Substitutions in a minibinder against a PknH-like protein

The target is a PknH-like extracellular domain-containing protein from Micrococcales.

Target sequence: MRRTAAATGAALLAGALALTACSSGDDAESTETVTETATTSPSESPTATPTSEPAEPSEPAGPTESDTSAPPAPAPPTTVTADTLLPPDVLGTADQPREETAGVTAWRLSEACDQVTPEAADMVTVSQGSGEFEEPVGLQQVAVFADSDAAATAADALAAAFGSCTAQEATAYVVEPLEVGAQGTGLATDYYGASTAGPLDEALGSYVALTRRGNAVVLTGYEGGEAQVGTARENTTALLDDAWQRLCGYDSAGC

Starting binder: SERARRLAQAQAVLAKFQKKLAELEEQAANGKSEKTRALAQELMVFIEKSIRNTQQLIRELQQ

The two are predicted to dock like this:
Amino acid sequence: MRRTAAATGAALLAGALALTACSSGDDAESTETVTETATTSPSESPTATPTSEPAEPSEPAGPTESDTSAPPAPAPPTTVTADTLLPPDVLGTADQPREETAGVTAWRLSEACDQVTPEAADMVTVSQGSGEFEEPVGLQQVAVFADSDAAATAADALAAAFGSCTAQEATAYVVEPLEVGAQGTGLATDYYGASTAGPLDEALGSYVALTRRGNAVVLTGYEGGEAQVGTARENTTALLDDAWQRLCGYDSAGC
Amino acid sequence: SERARRLAQAQAVLAKFQKKLAELEEQAANGKSEKTRALAQELMVFIEKSIRNTQQLIRELQQ
Repeated sequence: MRRTAAATGAALLAGALALTACSSGDDAESTETVTETATTSPSESPTATPTSEPAEPSEPAGPTESDTSAPPAPAPPTTVTADTLLPPDVLGTADQPREETAGVTAWRLSEACDQVTPEAADMVTVSQGSGEFEEPVGLQQVAVFADSDAAATAADALAAAFGSCTAQEATAYVVEPLEVGAQGTGLATDYYGASTAGPLDEALGSYVALTRRGNAVVLTGYEGGEAQVGTARENTTALLDDAWQRLCGYDSAGC
Repeated sequence: SERARRLAQAQAVLAKFQKKLAELEEQAANGKSEKTRALAQELMVFIEKSIRNTQQLIRELQQ
């Protein structure tokens, strides 16, 4: 017989070594992840938006529009409409569970990042996926603001939160500009630090991305699961572009 | 101390990869769906490459 015993015993030797590491790891991982969920550090002051360079734009750039009476453009919508949400066969597959939750809430970022709740007039969060082992859950958050200046400020604040993530142990965070819409910004996460010894695109991790259109800001990405960062970027950017196109009703130029 | 810091970092990275590989091996063998088992096998390829790269870095830092 069978002696698979040798192989099993040897494999469990690696498990026994992991037990040694697990006793040090006992401290670490699962507990920290869960503990971080209860993050009671609600707001850091620097979420404020001091992006105003004391620039020199003393231009009397003209508010000429108020003089001529074209009919005023319709005010942009201040609610999230259903057609802005990514369809089930885009955000995931149609047989996966999907949740759409209305209500202003924090942008869904890692607990390692500053937590930012937009000052939005309306917001919807969509998640779709089984959440089973390593299967990613698709995520879209759409926030709509009173006007495009408020949305631009909120997009800046979210991009700053992308830049705020604190590397812990091996995890690395990389912020990237994206050529999708206004203020397009991506955040790559390298979960295991493979980028210290190889290219970022081959690391296992995740990607989230934001853009703005008019008075709306959208975040897309995947929660849970792991992919090569390069693939995650491509997939997340495709979601972002689709989501951006669906926001045309918030653009002053319209659809 | 720079070498020592980099060595400690690389060893922490390796330990995380080895833990993840064990989880993927379990799912490749015993995952409840064909999709899950196939995904685990695919991720194992990437993790094993990262392990080799990290082990090489550790060897270089120990010299």

All structures and binding outcomes here are computed, not measured.

1. Q: Binder Val13 rests on target Ala170 and Gly193, and binder Leu43 on target Glu134 and Leu204. Is binding better after changing valine 13 to serine and leucine 43 to isoleucine?

A: Yes, predicted binding is better, and this design becomes the current lead. Ser13 hydrogen-bonds to the backbone of target Tyr192, while Ile43 keeps only Glu134. Binder Lys16 gains a hydrogen bond to the backbone of target Tyr191, and binder Lys35 meets target Glu135. A small hydroxyl probably suits the exposed backbone, though neither substitution is tested alone.

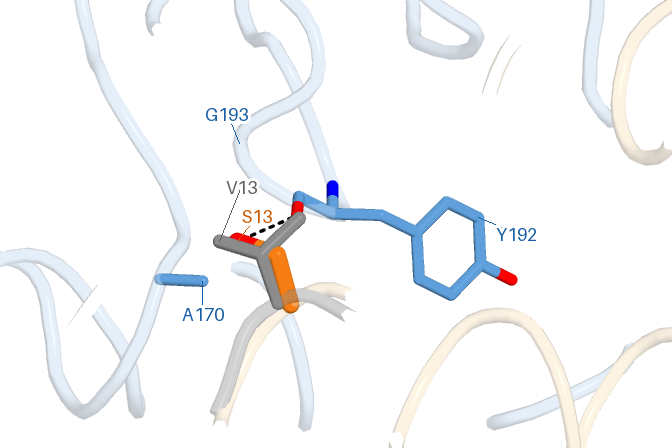
Valine 13 (gray) to serine (orange), with target Ala170, Tyr192 and Gly193 (blue) and the old binder overlaid on the new pose. The close-ups each come from a single predicted structure, whose polar contacts are dashed; the text goes by what most predictions agree on, which may be fewer bonds.

2. Q: Binder Lys16 hydrogen-bonds to the target's Tyr191 backbone and lies against Tyr192. What happens to binding on changing lysine 16 to methionine?

A: Predicted binding stays about level, and the current lead stands. Met16 touches target Ala170 and Tyr192, so nonpolar contact may offset the lost hydrogen bond.

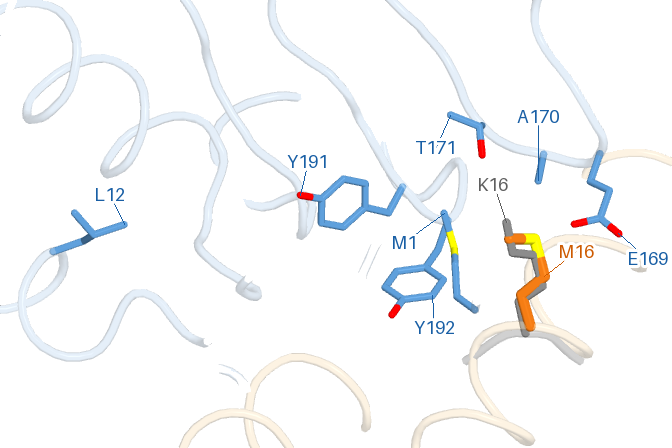
Lysine 16 to methionine, with target Ala170, Tyr191 and Tyr192.

3. Q: Binder Gln27 touches target Phe133, binder Lys35 forms a salt bridge with target Glu135, and binder Leu39 meets target Glu134. Is changing glutamine 27 to leucine, lysine 35 to glutamate and leucine 39 to arginine good or bad news?

A: Bad news: modelled binding suffers, so the substitutions are dropped. In a shifted pose, Leu27 and Glu35 of the binder make no lasting contact. Arg39 hydrogen-bonds to the target backbone at Glu134 and Glu226, and binder Lys16 to target Thr171. Reversing a charge beside an acidic loop may outweigh those gains.

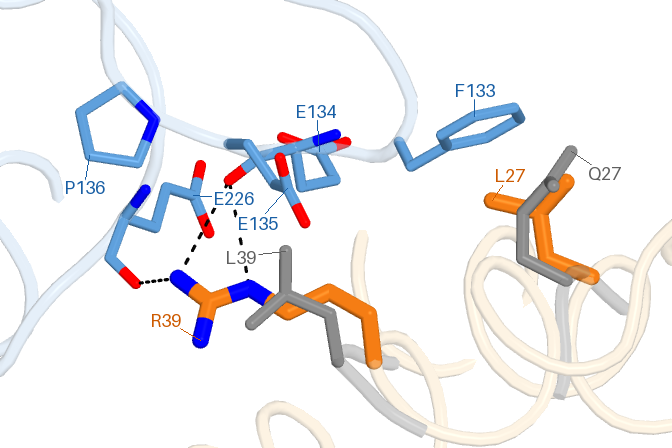
Leucine 39 to arginine and glutamine 27 to leucine, with target Phe133, Glu134 and Glu226.

4. Q: Binder Lys16 contacts target Tyr191 and Tyr192, and binder Ile43 contacts target Glu134. Does changing lysine 16 to histidine and isoleucine 43 to tyrosine make the binder stickier?

A: No, it is predicted to be far less sticky, and the current lead stays. No reliable pose emerges, so contacts cannot explain the loss. The rings may fit poorly where aliphatic chains sat.

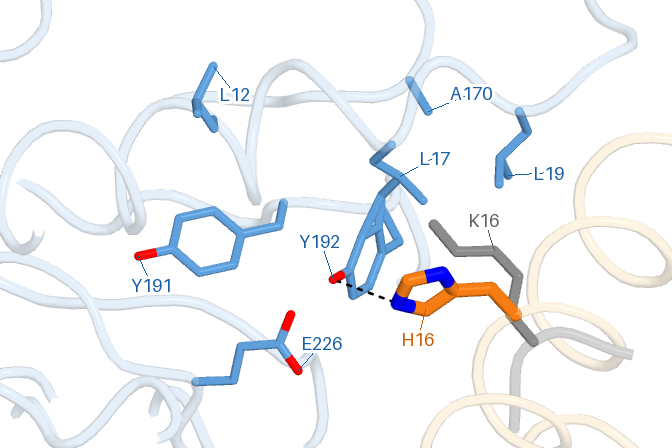
Lysine 16 to histidine, with target Ala170, Tyr191 and Tyr192.

5. Q: Binder Leu24, in the first helix, leans on target Phe133. What is the expected effect of changing leucine 24 to isoleucine?

A: Essentially none is expected, and leucine stays. Ile24 still meets Phe133, suggesting that either greasy shape can cover the ring. Binder Lys16 gains a hydrogen bond to target Thr171 without evident benefit.

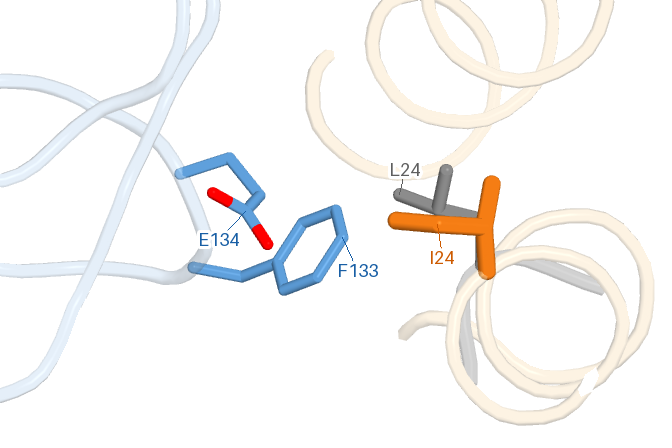
Leucine 24 to isoleucine, with target Phe133 and Glu134.

6. Q: Binder Phe17 sits against target Tyr192 and Ala194. Is binding better after changing phenylalanine 17 to tyrosine, or not?

A: It is predicted to be far better, making this the current lead. Tyr17 keeps only Tyr192, and the pose shifts. Binder Lys16 now hydrogen-bonds to target Thr171 and the Glu169 backbone, and presses on Tyr191. Binder Phe46, Lys49 and Leu57 lose their hold on target Gln228, Glu202 and Ala197, respectively. The added hydroxyl has no evident partner, so the gain may come indirectly, through better seating of Lys16.

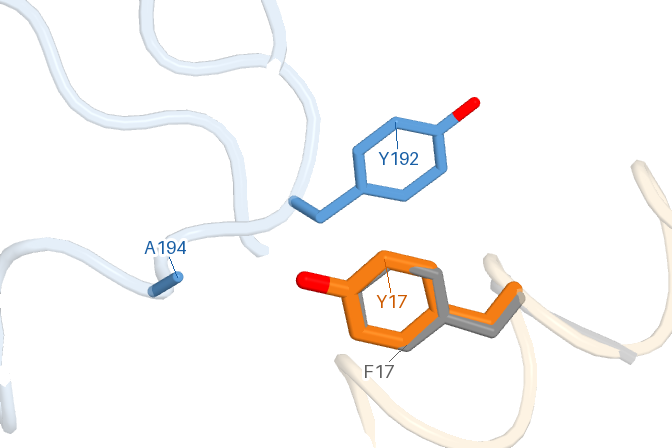
Phenylalanine 17 to tyrosine, with target Tyr192 and Ala194.

7. Q: Binder Thr36, in the second helix, touches target Phe133. What happens to binding on changing threonine 36 to isoleucine?

A: Computed binding stays put, as does the current lead. Ile36 touches the same ring, and binder Phe46 regains target Gln228. Extra hydrophobicity here apparently adds little.

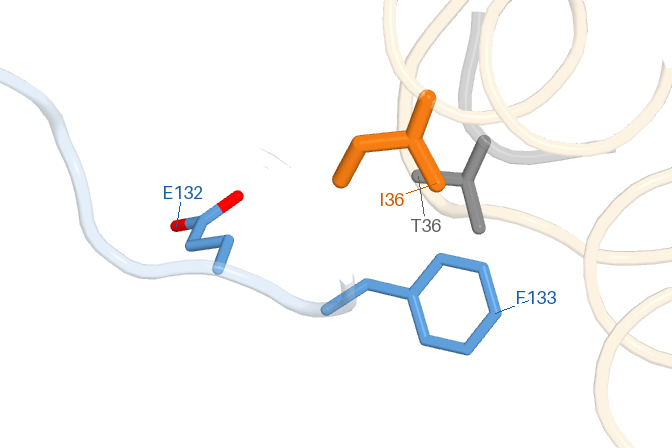
Threonine 36 to isoleucine, with target Glu132 and Phe133.

8. Q: Binder Tyr17 and Thr36 touch target Tyr192 and Phe133, respectively, while binder Gln18 has no regular partner. Is changing tyrosine 17 to phenylalanine, glutamine 18 to glutamate and threonine 36 to isoleucine good or bad news?

A: Bad news: predicted binding falls sharply, and the design is set aside. Phe17 regains target Ala194, Ile36 keeps Phe133, and Glu18 stays free. The shifted pose restores the salt bridge from binder Lys49 to target Glu202, but binder Lys16 loses its hydrogen bonds to target Glu169 and Thr171. That loss plausibly matters, though no single substitution can be blamed.

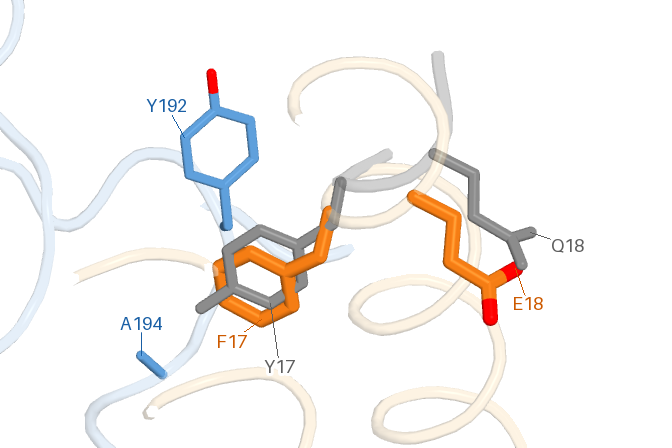
Tyrosine 17 to phenylalanine and glutamine 18 to glutamate, with target Tyr192 and Ala194.

9. Q: Binder Lys35 pairs with target Glu135, binder Ile47 rests on target Tyr192 and Leu204, and binder Leu57 grazes target Ala197. Does changing lysine 35 to leucine, isoleucine 47 to valine and leucine 57 to tyrosine make the binder stickier?

A: No, it is modelled as much less sticky, and nothing is kept. Leu35 touches target Leu13 and Glu135 without a salt bridge, Val47 only skims Leu204, and Tyr57 settles on Ala197. The pose moves, and binder Lys16 loses its bond to the target's Glu169 backbone. Lost charge pairing and thinner packing probably contribute.

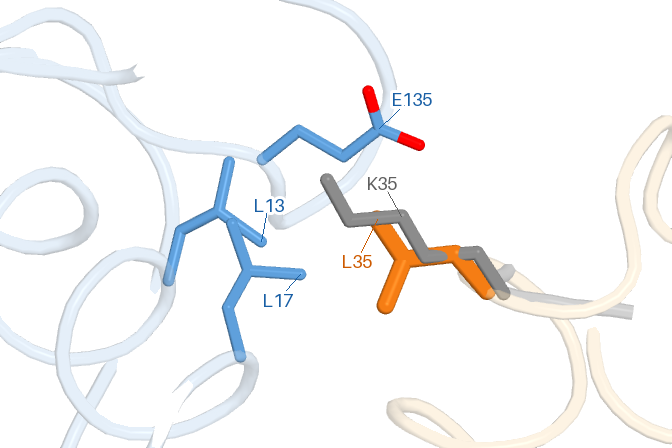
Lysine 35 to leucine, with target Leu13, Leu17 and Glu135.

10. Q: Binder Glu23 lies near the like-charged target Glu134, while binder Leu24 and Phe46 touch target Phe133 and Leu204, respectively. What is the expected effect of changing glutamate 23 to serine, leucine 24 to methionine and phenylalanine 46 to valine?

A: Binding is expected to diminish, so the current lead remains. Ser23 has no stable partner, Met24 adds target Glu134, and Val46 adds target Gln228. As the pose shifts, binder Tyr17 hydrogen-bonds to the target's Ala194 backbone, but binder Lys16 loses its bonds to target Glu169, Thr171 and Tyr191. This may cost more than relieving the repulsion saves.

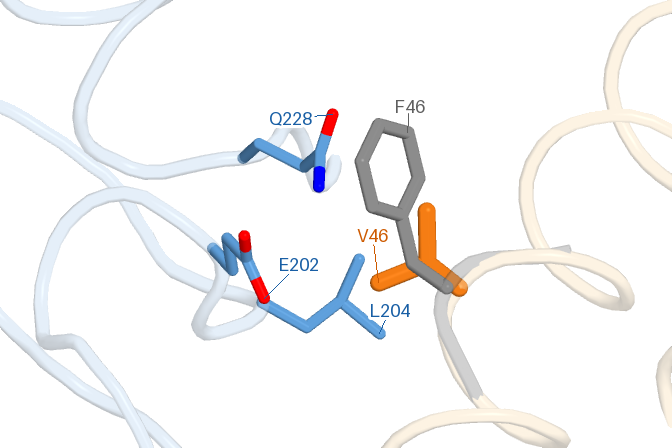
Phenylalanine 46 to valine, with target Glu202, Leu204 and Gln228.

11. Q: Binder Ala12 and Ser50 brush target Ala170 and Leu204, respectively, and binder Tyr17 rests on target Tyr192. Is binding better after changing alanine 12 to isoleucine, tyrosine 17 to phenylalanine and serine 50 to proline?

A: Yes, predicted binding improves, and this becomes the current lead. Ile12 lies against target Glu169, Phe17 covers target Tyr192 and Ala194, and Pro50 lightly touches target Ala194 and Glu202. In the shifted pose, binder Lys49 again pairs with Glu202, while binder Lys16 keeps its hydrogen bonds. Tyrosine thus seems dispensable when those bonds survive. Proline usually strains a helix, and its own contribution is unresolved.

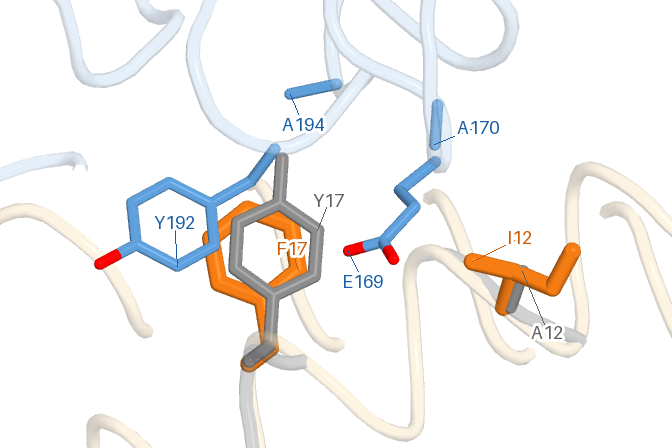
Tyrosine 17 to phenylalanine and alanine 12 to isoleucine, with target Glu169, Ala170, Tyr192 and Ala194.

12. Q: Binder Ile12 contacts target Glu169, while binder Ala38 has no consistent target contact. What happens on changing isoleucine 12 to lysine and alanine 38 to leucine?

A: Predicted binding is about unchanged, and neither is kept. The pose shifts, Lys12 just reaches target Ala170, Leu38 stays free, and binder Lys16 no longer packs against Glu169. Packing there appears optional.

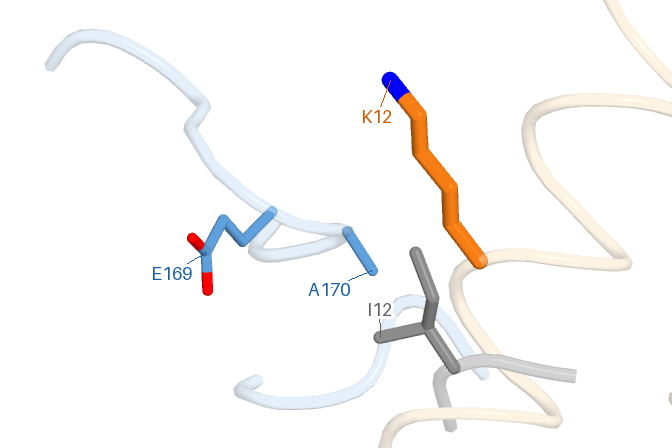
Isoleucine 12 to lysine, with target Glu169 and Ala170.

13. Q: Binder Ala40 grazes target Phe133, binder Phe46 rests on target Gln228, and binder Pro50 skims target Ala194 and Glu202. Is changing alanine 40 to valine, phenylalanine 46 to isoleucine and proline 50 to valine good or bad news?

A: Bad news: computed binding suffers greatly, and the current lead holds. The binder cannot be placed reliably, so contacts offer no explanation. Added beta-branched residues might disturb the second helix or its fit.

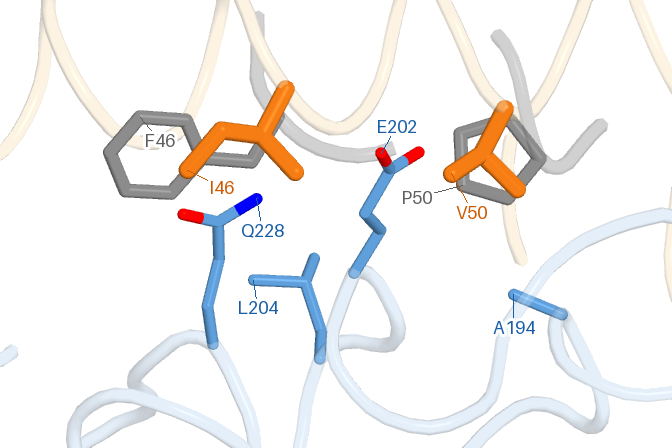
Phenylalanine 46 to isoleucine and proline 50 to valine, with target Ala194, Glu202, Leu204 and Gln228.

14. Q: Binder Thr36 touches target Phe133, while binder Gln41 and Met44 lack steady partners. Does changing threonine 36 to serine, glutamine 41 to tryptophan and methionine 44 to glutamate make the binder stickier?

A: No, it is predicted to be far less sticky and is dropped. The binder adopts a different pose, with Ser36 off Phe133, Glu44 unengaged, and Trp41 against target Gly92, Thr93, Gln96 and Tyr222. The large ring may favor a competing, poorer placement.

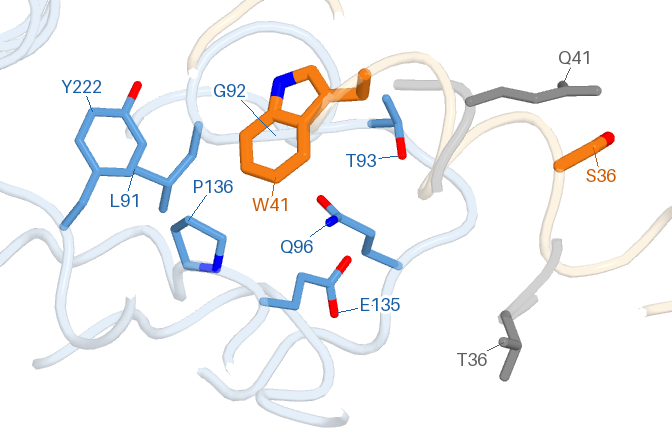
Glutamine 41 to tryptophan and threonine 36 to serine, with target Gly92, Thr93, Gln96 and Tyr222.

15. Q: Binder Ser13 hydrogen-bonds to the target's Tyr192 backbone, and binder Ala40 brushes target Phe133. What is the expected effect of changing serine 13 to phenylalanine and alanine 40 to asparagine?

A: Binding is expected to diminish greatly, so neither is kept. Phe13 lies on target Ala170, Gly193 and Thr196, and Asn40 hydrogen-bonds to the Phe133 backbone. In the shifted pose, binder Lys16 trades its hydrogen bonds to target Glu169 and Thr171 for a salt bridge with Glu169. The bulky ring cannot replace serine's bond and may also displace Lys16.

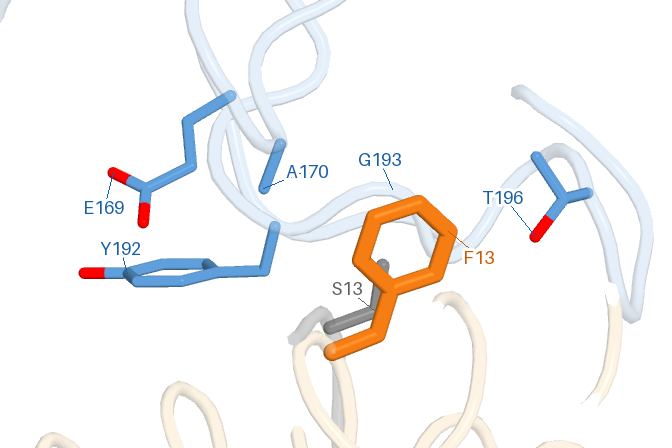
Serine 13 to phenylalanine, with target Ala170, Tyr192, Gly193 and Thr196.

Design 11 is the best overall, predicted to bind far better than the start. It carries alanine 12 to isoleucine, valine 13 to serine, leucine 43 to isoleucine and serine 50 to proline.

Final binder: SERARRLAQAQISLAKFQKKLAELEEQAANGKSEKTRALAQEIMVFIEKPIRNTQQLIRELQQ

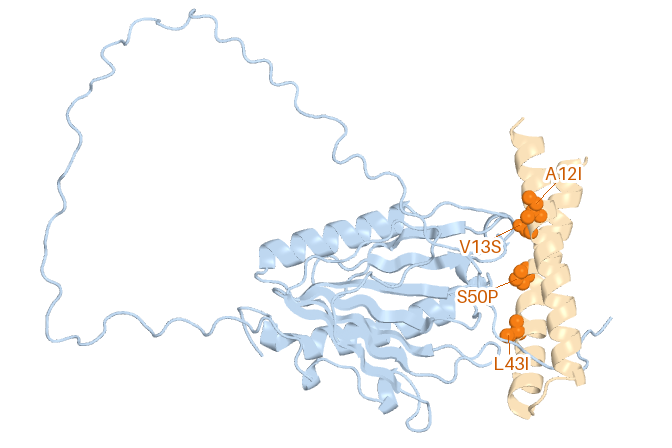
The final complex, with the target pale blue, the binder pale orange and side chains that differ from the start as orange spheres.

On the binder's first helix, the predictions favor a small hydrogen-bonding residue at 13 facing the target's Tyr192 backbone, and a lysine at 16 reaching target Thr171 and the Glu169 and Tyr191 backbones. Methionine matches lysine in an earlier design that lacks this full network. Position 17 suits an aromatic ring on target Tyr192, with tyrosine or phenylalanine depending on the other substitutions.

Elsewhere, the favored designs cover target Phe133 with leucine or isoleucine at binder position 24 and threonine or isoleucine at 36. They keep sizeable nonpolar side chains at 39, 43, 46 and 47, and lysines at 20, 35 and 49 opposite target Glu134, Glu135 and Glu202. The predictions disfavor bulk at 13, larger residues at 40, tryptophan at 41, tyrosine at 43, smaller residues at 46 or 47, and loss of the positive charge at 35, although each warning comes from substitutions made in combination.